The nanobody in this series covers a patch of beta strands and neighbouring loops on a bacterial 5-hydroxyisourate hydrolase, where leucines and valines lie beside histidines and charged side chains.

Target sequence: MARATLSTHVLDTTNGVPAVGVEVALYSNGTLAAKGTTGTDGRVARLGEDHEPGTYRLVFDVGGYFRSRQLDTFFGSVTLEVRLRDGHQHIPLLVSRYGVVSYLGS

Starting nanobody: DVQLVESGGGLVQAGGSLRLSCAASGFTFSKQDMYWGRQAPGKGREWVSGIYAWGGIKAYASSVKGRFTISRDNAKNTLYLQMNNLKPEDTALYYCARDRDAYSGSGDGYYWGQGTQVTVSS

A model of the two together, with the target as the first chain:
């Protein structure tokens, strides 16, 4: 049986630090499949358990992060529609107050 | 296979400097986000610095910002950490790391090297 796992790493490029305390949620067909909060290194090392391969929405509460630091931002949340495959996928998010970059790691 | 080999550690007096190196092989180094971490005796591993393949962006833990500089030489597949104004609390085993892949790495989300010891005397 094919099983997918995923991790993320959020970098605050405005301040040049890991983005600590970012809420991250993973949805399958509108249903919450997993949620986590970035740690002191800006990482959720494993978001949930094993998932069926398929299409998911990965949602980052970027607005909450910057507002908690009393900084303005263009973003409320950032949502990525991703296709999880068998094995492990790492999905970094580099975020500033007015810009976002994401890519598939490794 | 992925291999990360750290070097350059040693004994140094407080206020001194060291430069760590990490030789990388088994993957396309220039496309990989790379990190330094450290582990002091009796403590968990701590993220120290990162250098990101996208745009060459660098980031540092607040405890080392302004004193440590991460860099990379993609032609030599080598990651560096220049450590200045060292303090006794910087004493730790220093590890080079990359993100884990489907086949290797640890449950914390990293593939770690074996480490190089840095000891800062008062």
């Amino acid at each position: 049986m094919a099983r997918a796992t995923l991790s993320t790493h959020v970098l605050d490029t405005t301040n040049g630090v890991p983005a600590v305390g970012v809420e991250v949620a993973l949805y399958s067909n509108g249903t919450l499949a997993a949620k986590g909060t970035t740690g002191t290194d800006g990482r959720v090392a494993r978001l949930g358990e094993d998932h069926e391969p398929g299409t998911y929405r990965l949602v980052f509460d970027v607005g909450g992060y910057f507002r908690s630091r009393q900084l303005d931002t263009f973003f409320g949340s950032v949502t990525l529609e991703v296709r999880l495959r068998d094995g492990h996928q790492h999905i970094p998010l580099l975020v500033s107050r007015y810009g976002v970059v994401s890519y598939l790691g490794s | 296979d992925v291999q990360l080999v750290e070097s350059g550690g040693g004994l140094v007096q407080a206020g001194g400097s060291l430069r760590l190196s990490c030789a990388a092989s088994g993957f396309t180094f220039s496309k990989q986000d790379m990190y330094w971490g450290r582990q002091a005796p009796g403590k968990g591993r701590e993220w120290v610095s990162g250098i990101y393949a996208w745009g060459g962006i660098k980031a540092y833990a607040s405890s080392v910002k302004g004193r440590f500089t991460i860099s990379r030489d993609n032609a030599k597949n080598t990651l560096y950490l220049q450590m200045n104004n060292l303090k006794p609390e910087d004493t730790a085993l220093y590890y080079c790391a990359r993100d884990r892949d489907a086949y290797s790495g640890s449950g914390d989300g990293y593939y770690w090297g074996q480490g190089t010891q840095v000891t800062v005397s008062s």

Residues are numbered sequentially along each chain, not by an antibody scheme. Every structure and outcome here is computed rather than measured. Each candidate is made from, and compared with, the current lead, initially the starting nanobody.

Would Gln32Ala/Ala59Thr/Asp99Asn/Gly107Leu help or hurt the interaction?

Result: It is predicted to hurt badly, leaving no reliable pose. In the lead, Asp99 in CDR3 forms a salt bridge with target Arg43, and Ala59 in CDR2 rests against target Leu11 and Val17; the other two positions only graze the enzyme. Losing the charge or crowding position 59 could each be responsible.

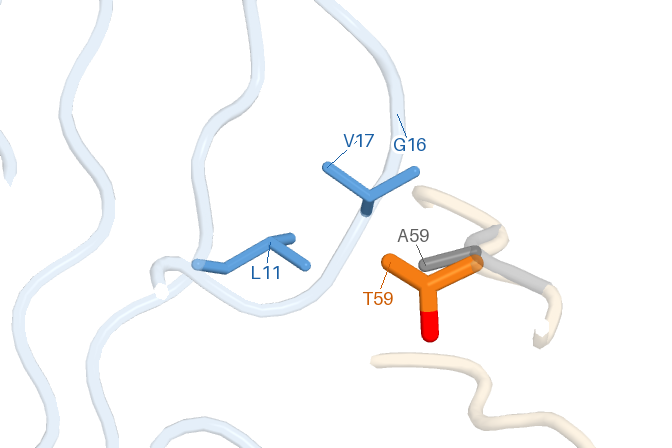
Ala59Thr laid onto the earlier pose, with the old side chain gray, the new one orange, and target Leu11, Gly16 and Val17 blue. Each close-up shows one of several predicted models, with close polar atoms joined by dashes; the text counts only contacts that most of the models share.

Is Ala102Ser deleterious to binding?

Result: No, it is predicted to be advantageous, and this candidate becomes the current lead. Either side chain at this CDR3 position only brushes target His88. Binder Tyr110 gains packing against target Asp41, but the contacts offer no clear explanation.

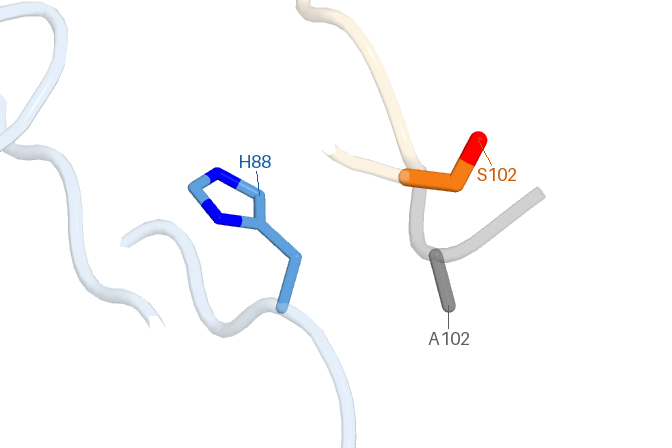
Ala102Ser beside target His88.

How does Tyr52Ser affect the bound state?

Result: The modelled complex is strongly destabilised, with no dependable pose. Tyr52 in CDR2 hydrogen-bonds to target His9 and lies against His9, Leu11 and Leu94. Serine keeps a hydroxyl but is probably far too small to cover this largely hydrophobic patch.

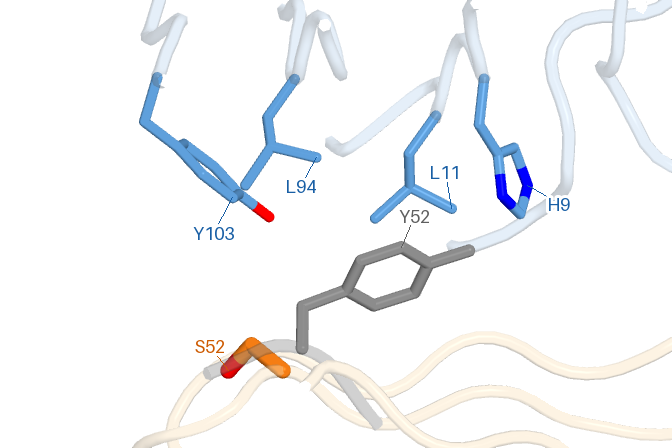
Tyr52Ser laid onto the earlier pose, with target His9, Leu11, Leu94 and Tyr103.

Would Tyr35Phe/Ala59Ser/Asp101Glu/Gly105Val help or hurt?

Result: It hurts greatly in the prediction, and the nanobody cannot be placed with confidence. Phenylalanine lacks the hydroxyl through which Tyr35 in CDR1 bonds to target His9 and Arg43, while serine brings polarity next to target Leu11. Binder Asp101 and Gly105 were peripheral, but no substitution can be singled out.

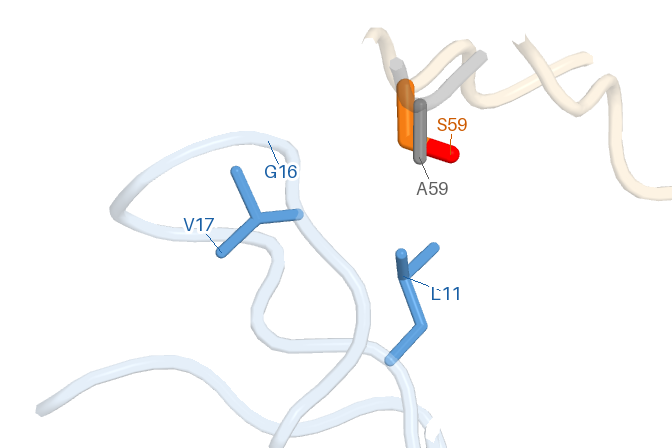
Ala59Ser near target Leu11, Gly16 and Val17.

Is Asp99Glu detrimental to binding?

Result: Yes, severely so in the model, which finds no convincing pose. Asp99 pairs with target Arg43 and, in this lead, also hydrogen-bonds to target His90. Glutamate keeps the charge but is a carbon longer, suggesting that reach matters here.

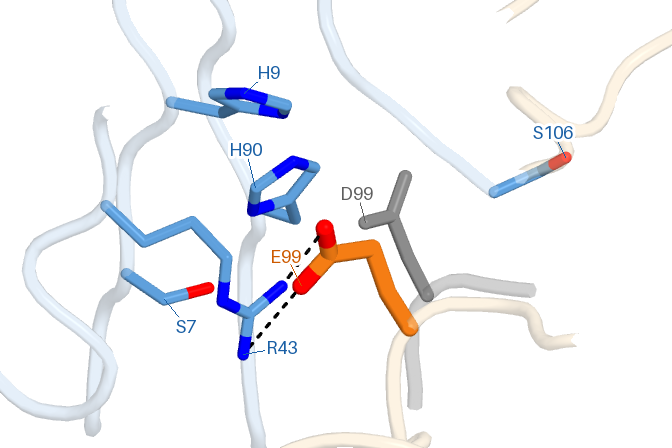
Asp99Glu with target His9, Arg43 and His90.

What does Asp99Gln do to the bound state?

Result: It is predicted to destabilise it sharply, and the pose becomes uncertain. Glutamine can still form hydrogen bonds, but it has glutamate's extra length and no charge for a salt bridge with target Arg43.

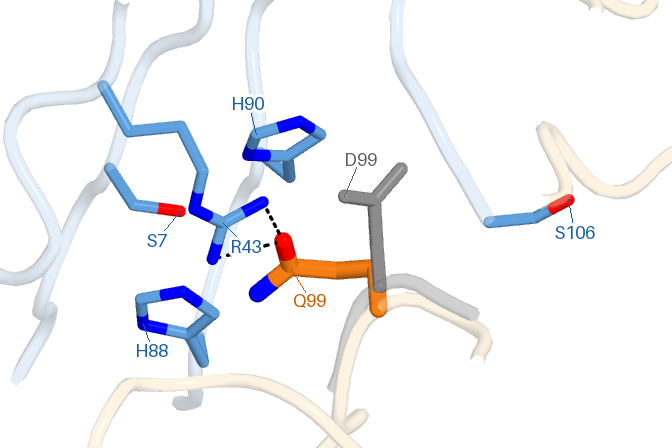
Asp99Gln with target Arg43, His88 and His90.

Does Lys58Ser help or hurt the interaction?

Result: It hurts the computed interaction. Both lysine and serine at this CDR2 position make only glancing contact with target Gly16, so the contacts do not explain the loss.

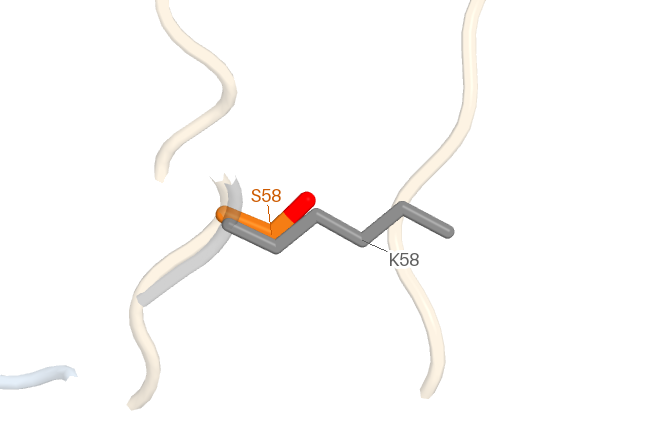
Lys58Ser, with no target residue close enough to draw.

Is Ala53Val harmful to binding?

Result: No, predicted binding improves, and Val53 joins Ser102 in the current lead. Neither alanine nor valine here holds a steady contact with the target, and binder Tyr110 loses its packing against target Asp41. Valine might brace CDR2 between Tyr52 and Trp54, though that is conjecture.

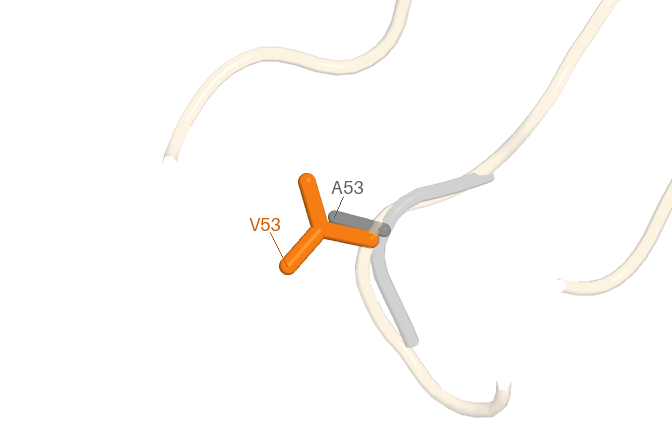
Ala53Val, with no target residue near enough to show.

How would you characterise the impact of Tyr35Phe/Tyr52Gly/Asp99Ile/Tyr110Phe on the bound state?

Result: The modelled complex is heavily destabilised and has no trustworthy pose. Binder Tyr35, Asp99 and Tyr110 all lose the polar groups that engage target Arg43, while glycine removes the ring covering target His9, Leu11 and Leu94. Their shares of the damage cannot be separated.

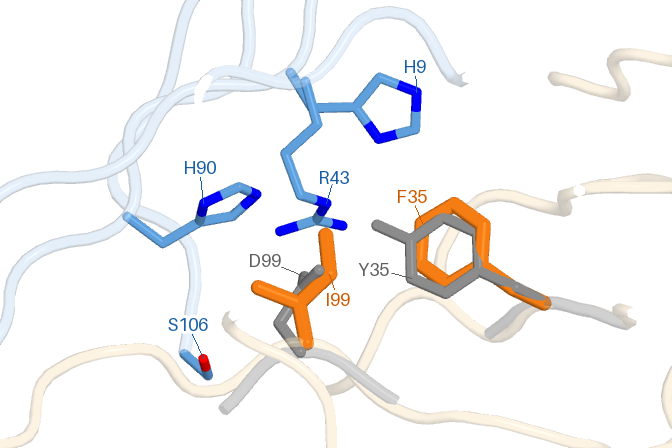
Asp99Ile and Tyr35Phe laid onto the earlier pose, with target His9, Arg43 and His90.

Would Tyr110His help or hurt?

Result: It is expected to hurt a great deal, and no reliable pose emerges. Tyr110 in CDR3 hydrogen-bonds to target Asp41 and Arg43 while leaning on the arginine. Histidine is also aromatic and polar, but probably too short to do the same job.

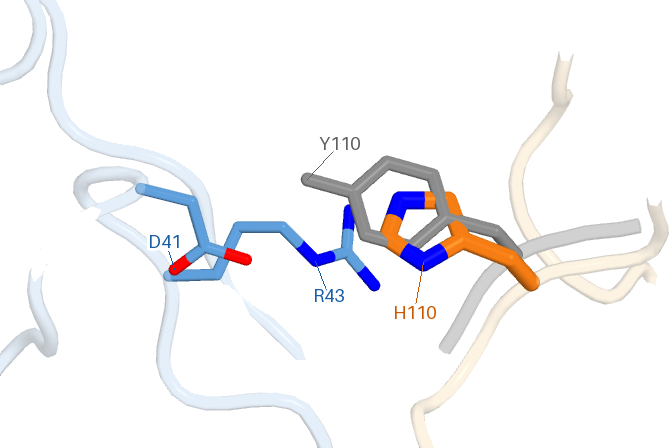
Tyr110His beside target Asp41 and Arg43.

Is Arg98Ser deleterious to binding?

Result: Yes, predicted binding worsens. Arg98 in CDR3 just reaches target Ser106, whereas serine makes no lasting contact, and binder Tyr103 comes away from target Thr5. The long side chain may help support the loop.

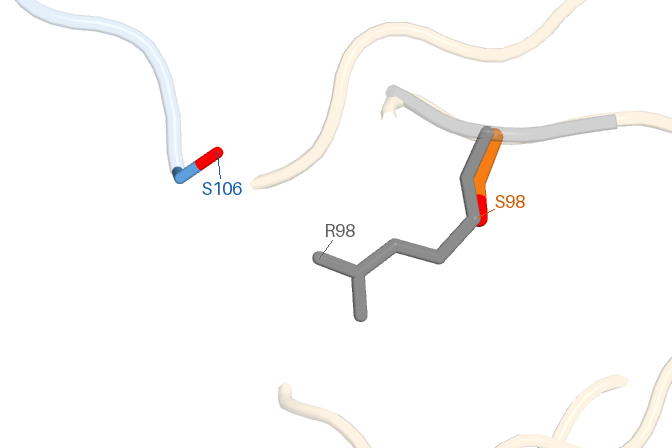
Arg98Ser near target Ser106.

How does the bound state respond to Tyr52Trp?

Result: It is essentially unaltered in the model, so the lead keeps tyrosine. Tryptophan still covers target His9, Leu11 and Leu94 without the hydrogen bond to His9, and binder Ile57 shifts from target Thr13 to those leucines. Aromatic packing seems to matter more here than the hydrogen bond.

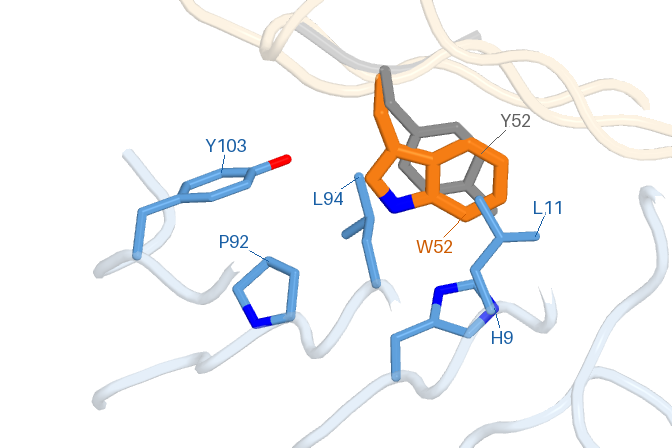
Tyr52Trp among target His9, Leu11, Pro92 and Leu94.

Does Trp54Met help or hurt the interaction?

Result: The prediction is that it hurts. At this CDR2 position, methionine touches target Leu94, Val101 and Tyr103, as tryptophan did. Binder Tyr52 loses contact with target Leu94, although the backbone of binder Lys31 gains a hydrogen bond to target Ser106. A broad, rigid ring probably fits this hydrophobic surface better than a flexible chain.

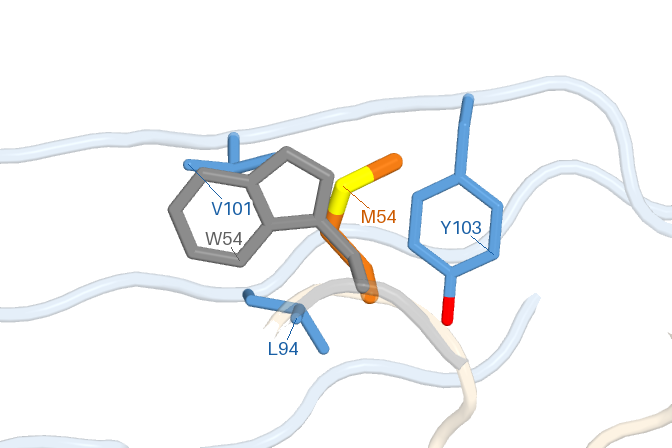
Trp54Met with target Leu94, Val101 and Tyr103.

Is Asp99His detrimental to binding?

Result: Yes, the predicted loss is large. Histidine lies against target His90, Gly105 and Ser106 and bonds to the Ser106 backbone, and binder Gln32 and Gly109 gain hydrogen bonds too. However, target Arg43 loses both the salt bridge and its bond to binder Tyr35, and binder Tyr103 leaves target Thr5. The new contacts apparently cannot replace the charge pair.

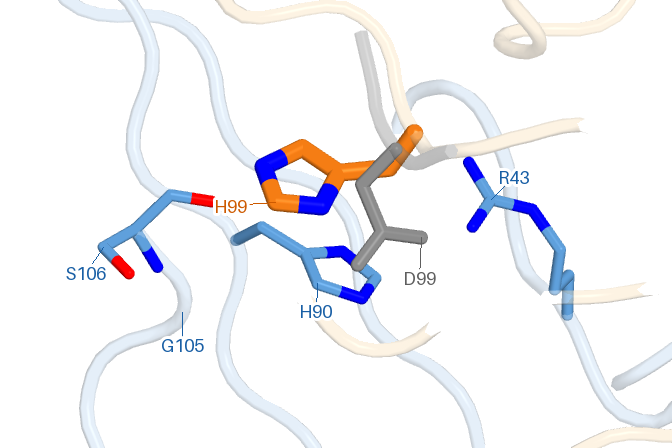
Asp99His with target Arg43, His90, Gly105 and Ser106.

What is the impact of Arg98Lys on the bound state?

Result: Its computed stability is about the same, and arginine stays. The light touch on target Ser106 disappears, binder Tyr110 gains packing against target Asp41, and binder Tyr35 loses packing against target His9. Since serine also lost the Ser106 contact but fared worse, length or positive charge is more likely what counts.

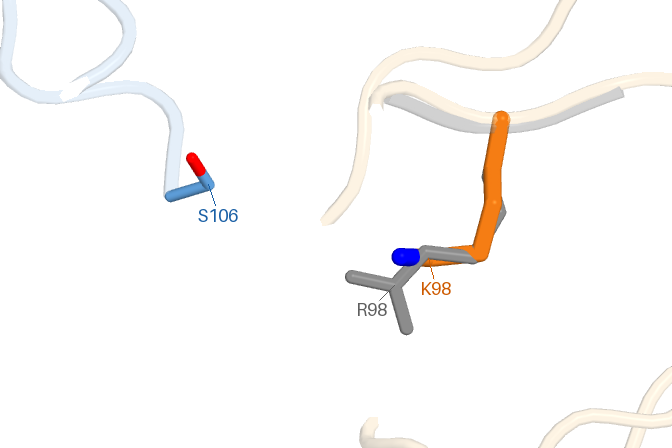
Arg98Lys near target Ser106.

Would Ala59Asn help or hurt?

Result: It hurts severely in the model, leaving the pose unresolved. Alanine's methyl group sits against target Leu11, where a larger, polar amide probably fits poorly.

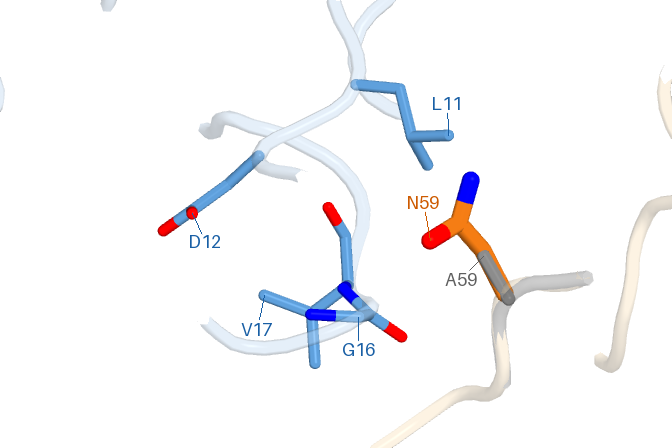
Ala59Asn laid onto the earlier pose, with target Leu11, Asp12, Gly16 and Val17.

Is Tyr52Phe/Arg100Ala/Tyr103Val/Asp108Gly deleterious to binding?

Result: No, it is predicted to be advantageous, and all four substitutions enter the current lead. Phe52 keeps a ring against target His9 and Leu11, giving up the hydrogen bond and the Leu94 contact. In CDR3, Val103 retains contact with target Thr5 and adds target Arg46, while positions 100 and 108 stay at the fringe. New hydrogen bonds involving backbone atoms link binder Lys31 and Gln32 to target Ser106, and binder Gly109 to target Arg43. The loops may settle more closely, but no single substitution can take the credit.

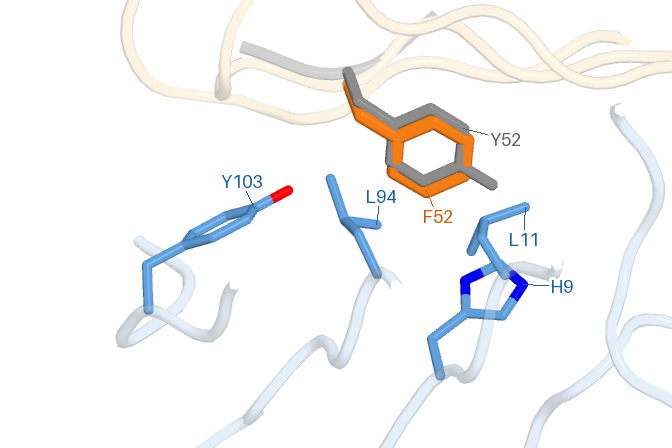
Tyr52Phe with target His9, Leu11, Leu94 and Tyr103.

The best design overall carries Tyr52Phe/Ala53Val/Arg100Ala/Ala102Ser/Tyr103Val/Asp108Gly. It ranks far above the starting nanobody, and its interface is predicted with confidence.

Final sequence: DVQLVESGGGLVQAGGSLRLSCAASGFTFSKQDMYWGRQAPGKGREWVSGIFVWGGIKAYASSVKGRFTISRDNAKNTLYLQMNNLKPEDTALYYCARDADSVSGSGGGYYWGQGTQVTVSS

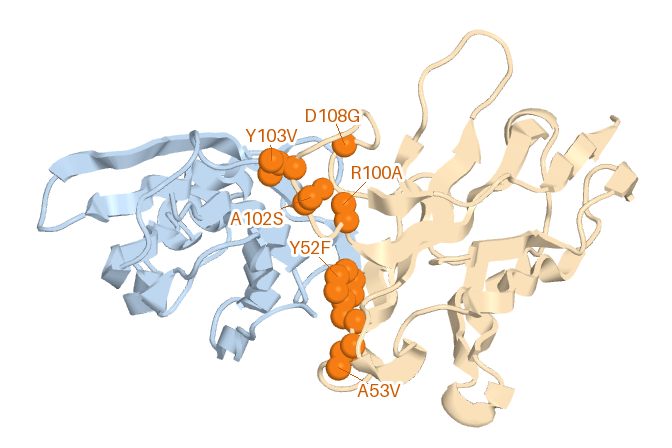
The whole final complex, with the target pale blue, the binder pale orange and side chains that differ from the start as orange spheres.

So what does this target want from a binder? The predictions favour a precise polar network around target Arg43. Binder position 99 calls for aspartate, which is short and negatively charged; glutamate, glutamine and histidine all fare far worse. Tyrosine at 110 links target Arg43 and Asp41, and Tyr35 bonds to target Arg43 and His9, though it was never changed alone.

Over the target's hydrophobic strands, the predictions favour an aromatic ring at binder position 52, with the hydroxyl apparently optional, tryptophan at 54 and a small, nonpolar alanine at 59. Away from the main contacts, they prefer Val53, Lys58, Ser102 and a long, basic residue at 98. The changes to avoid are lengthening or neutralising Asp99, trading the interface rings for much shorter or more flexible side chains, and putting polar bulk at 59.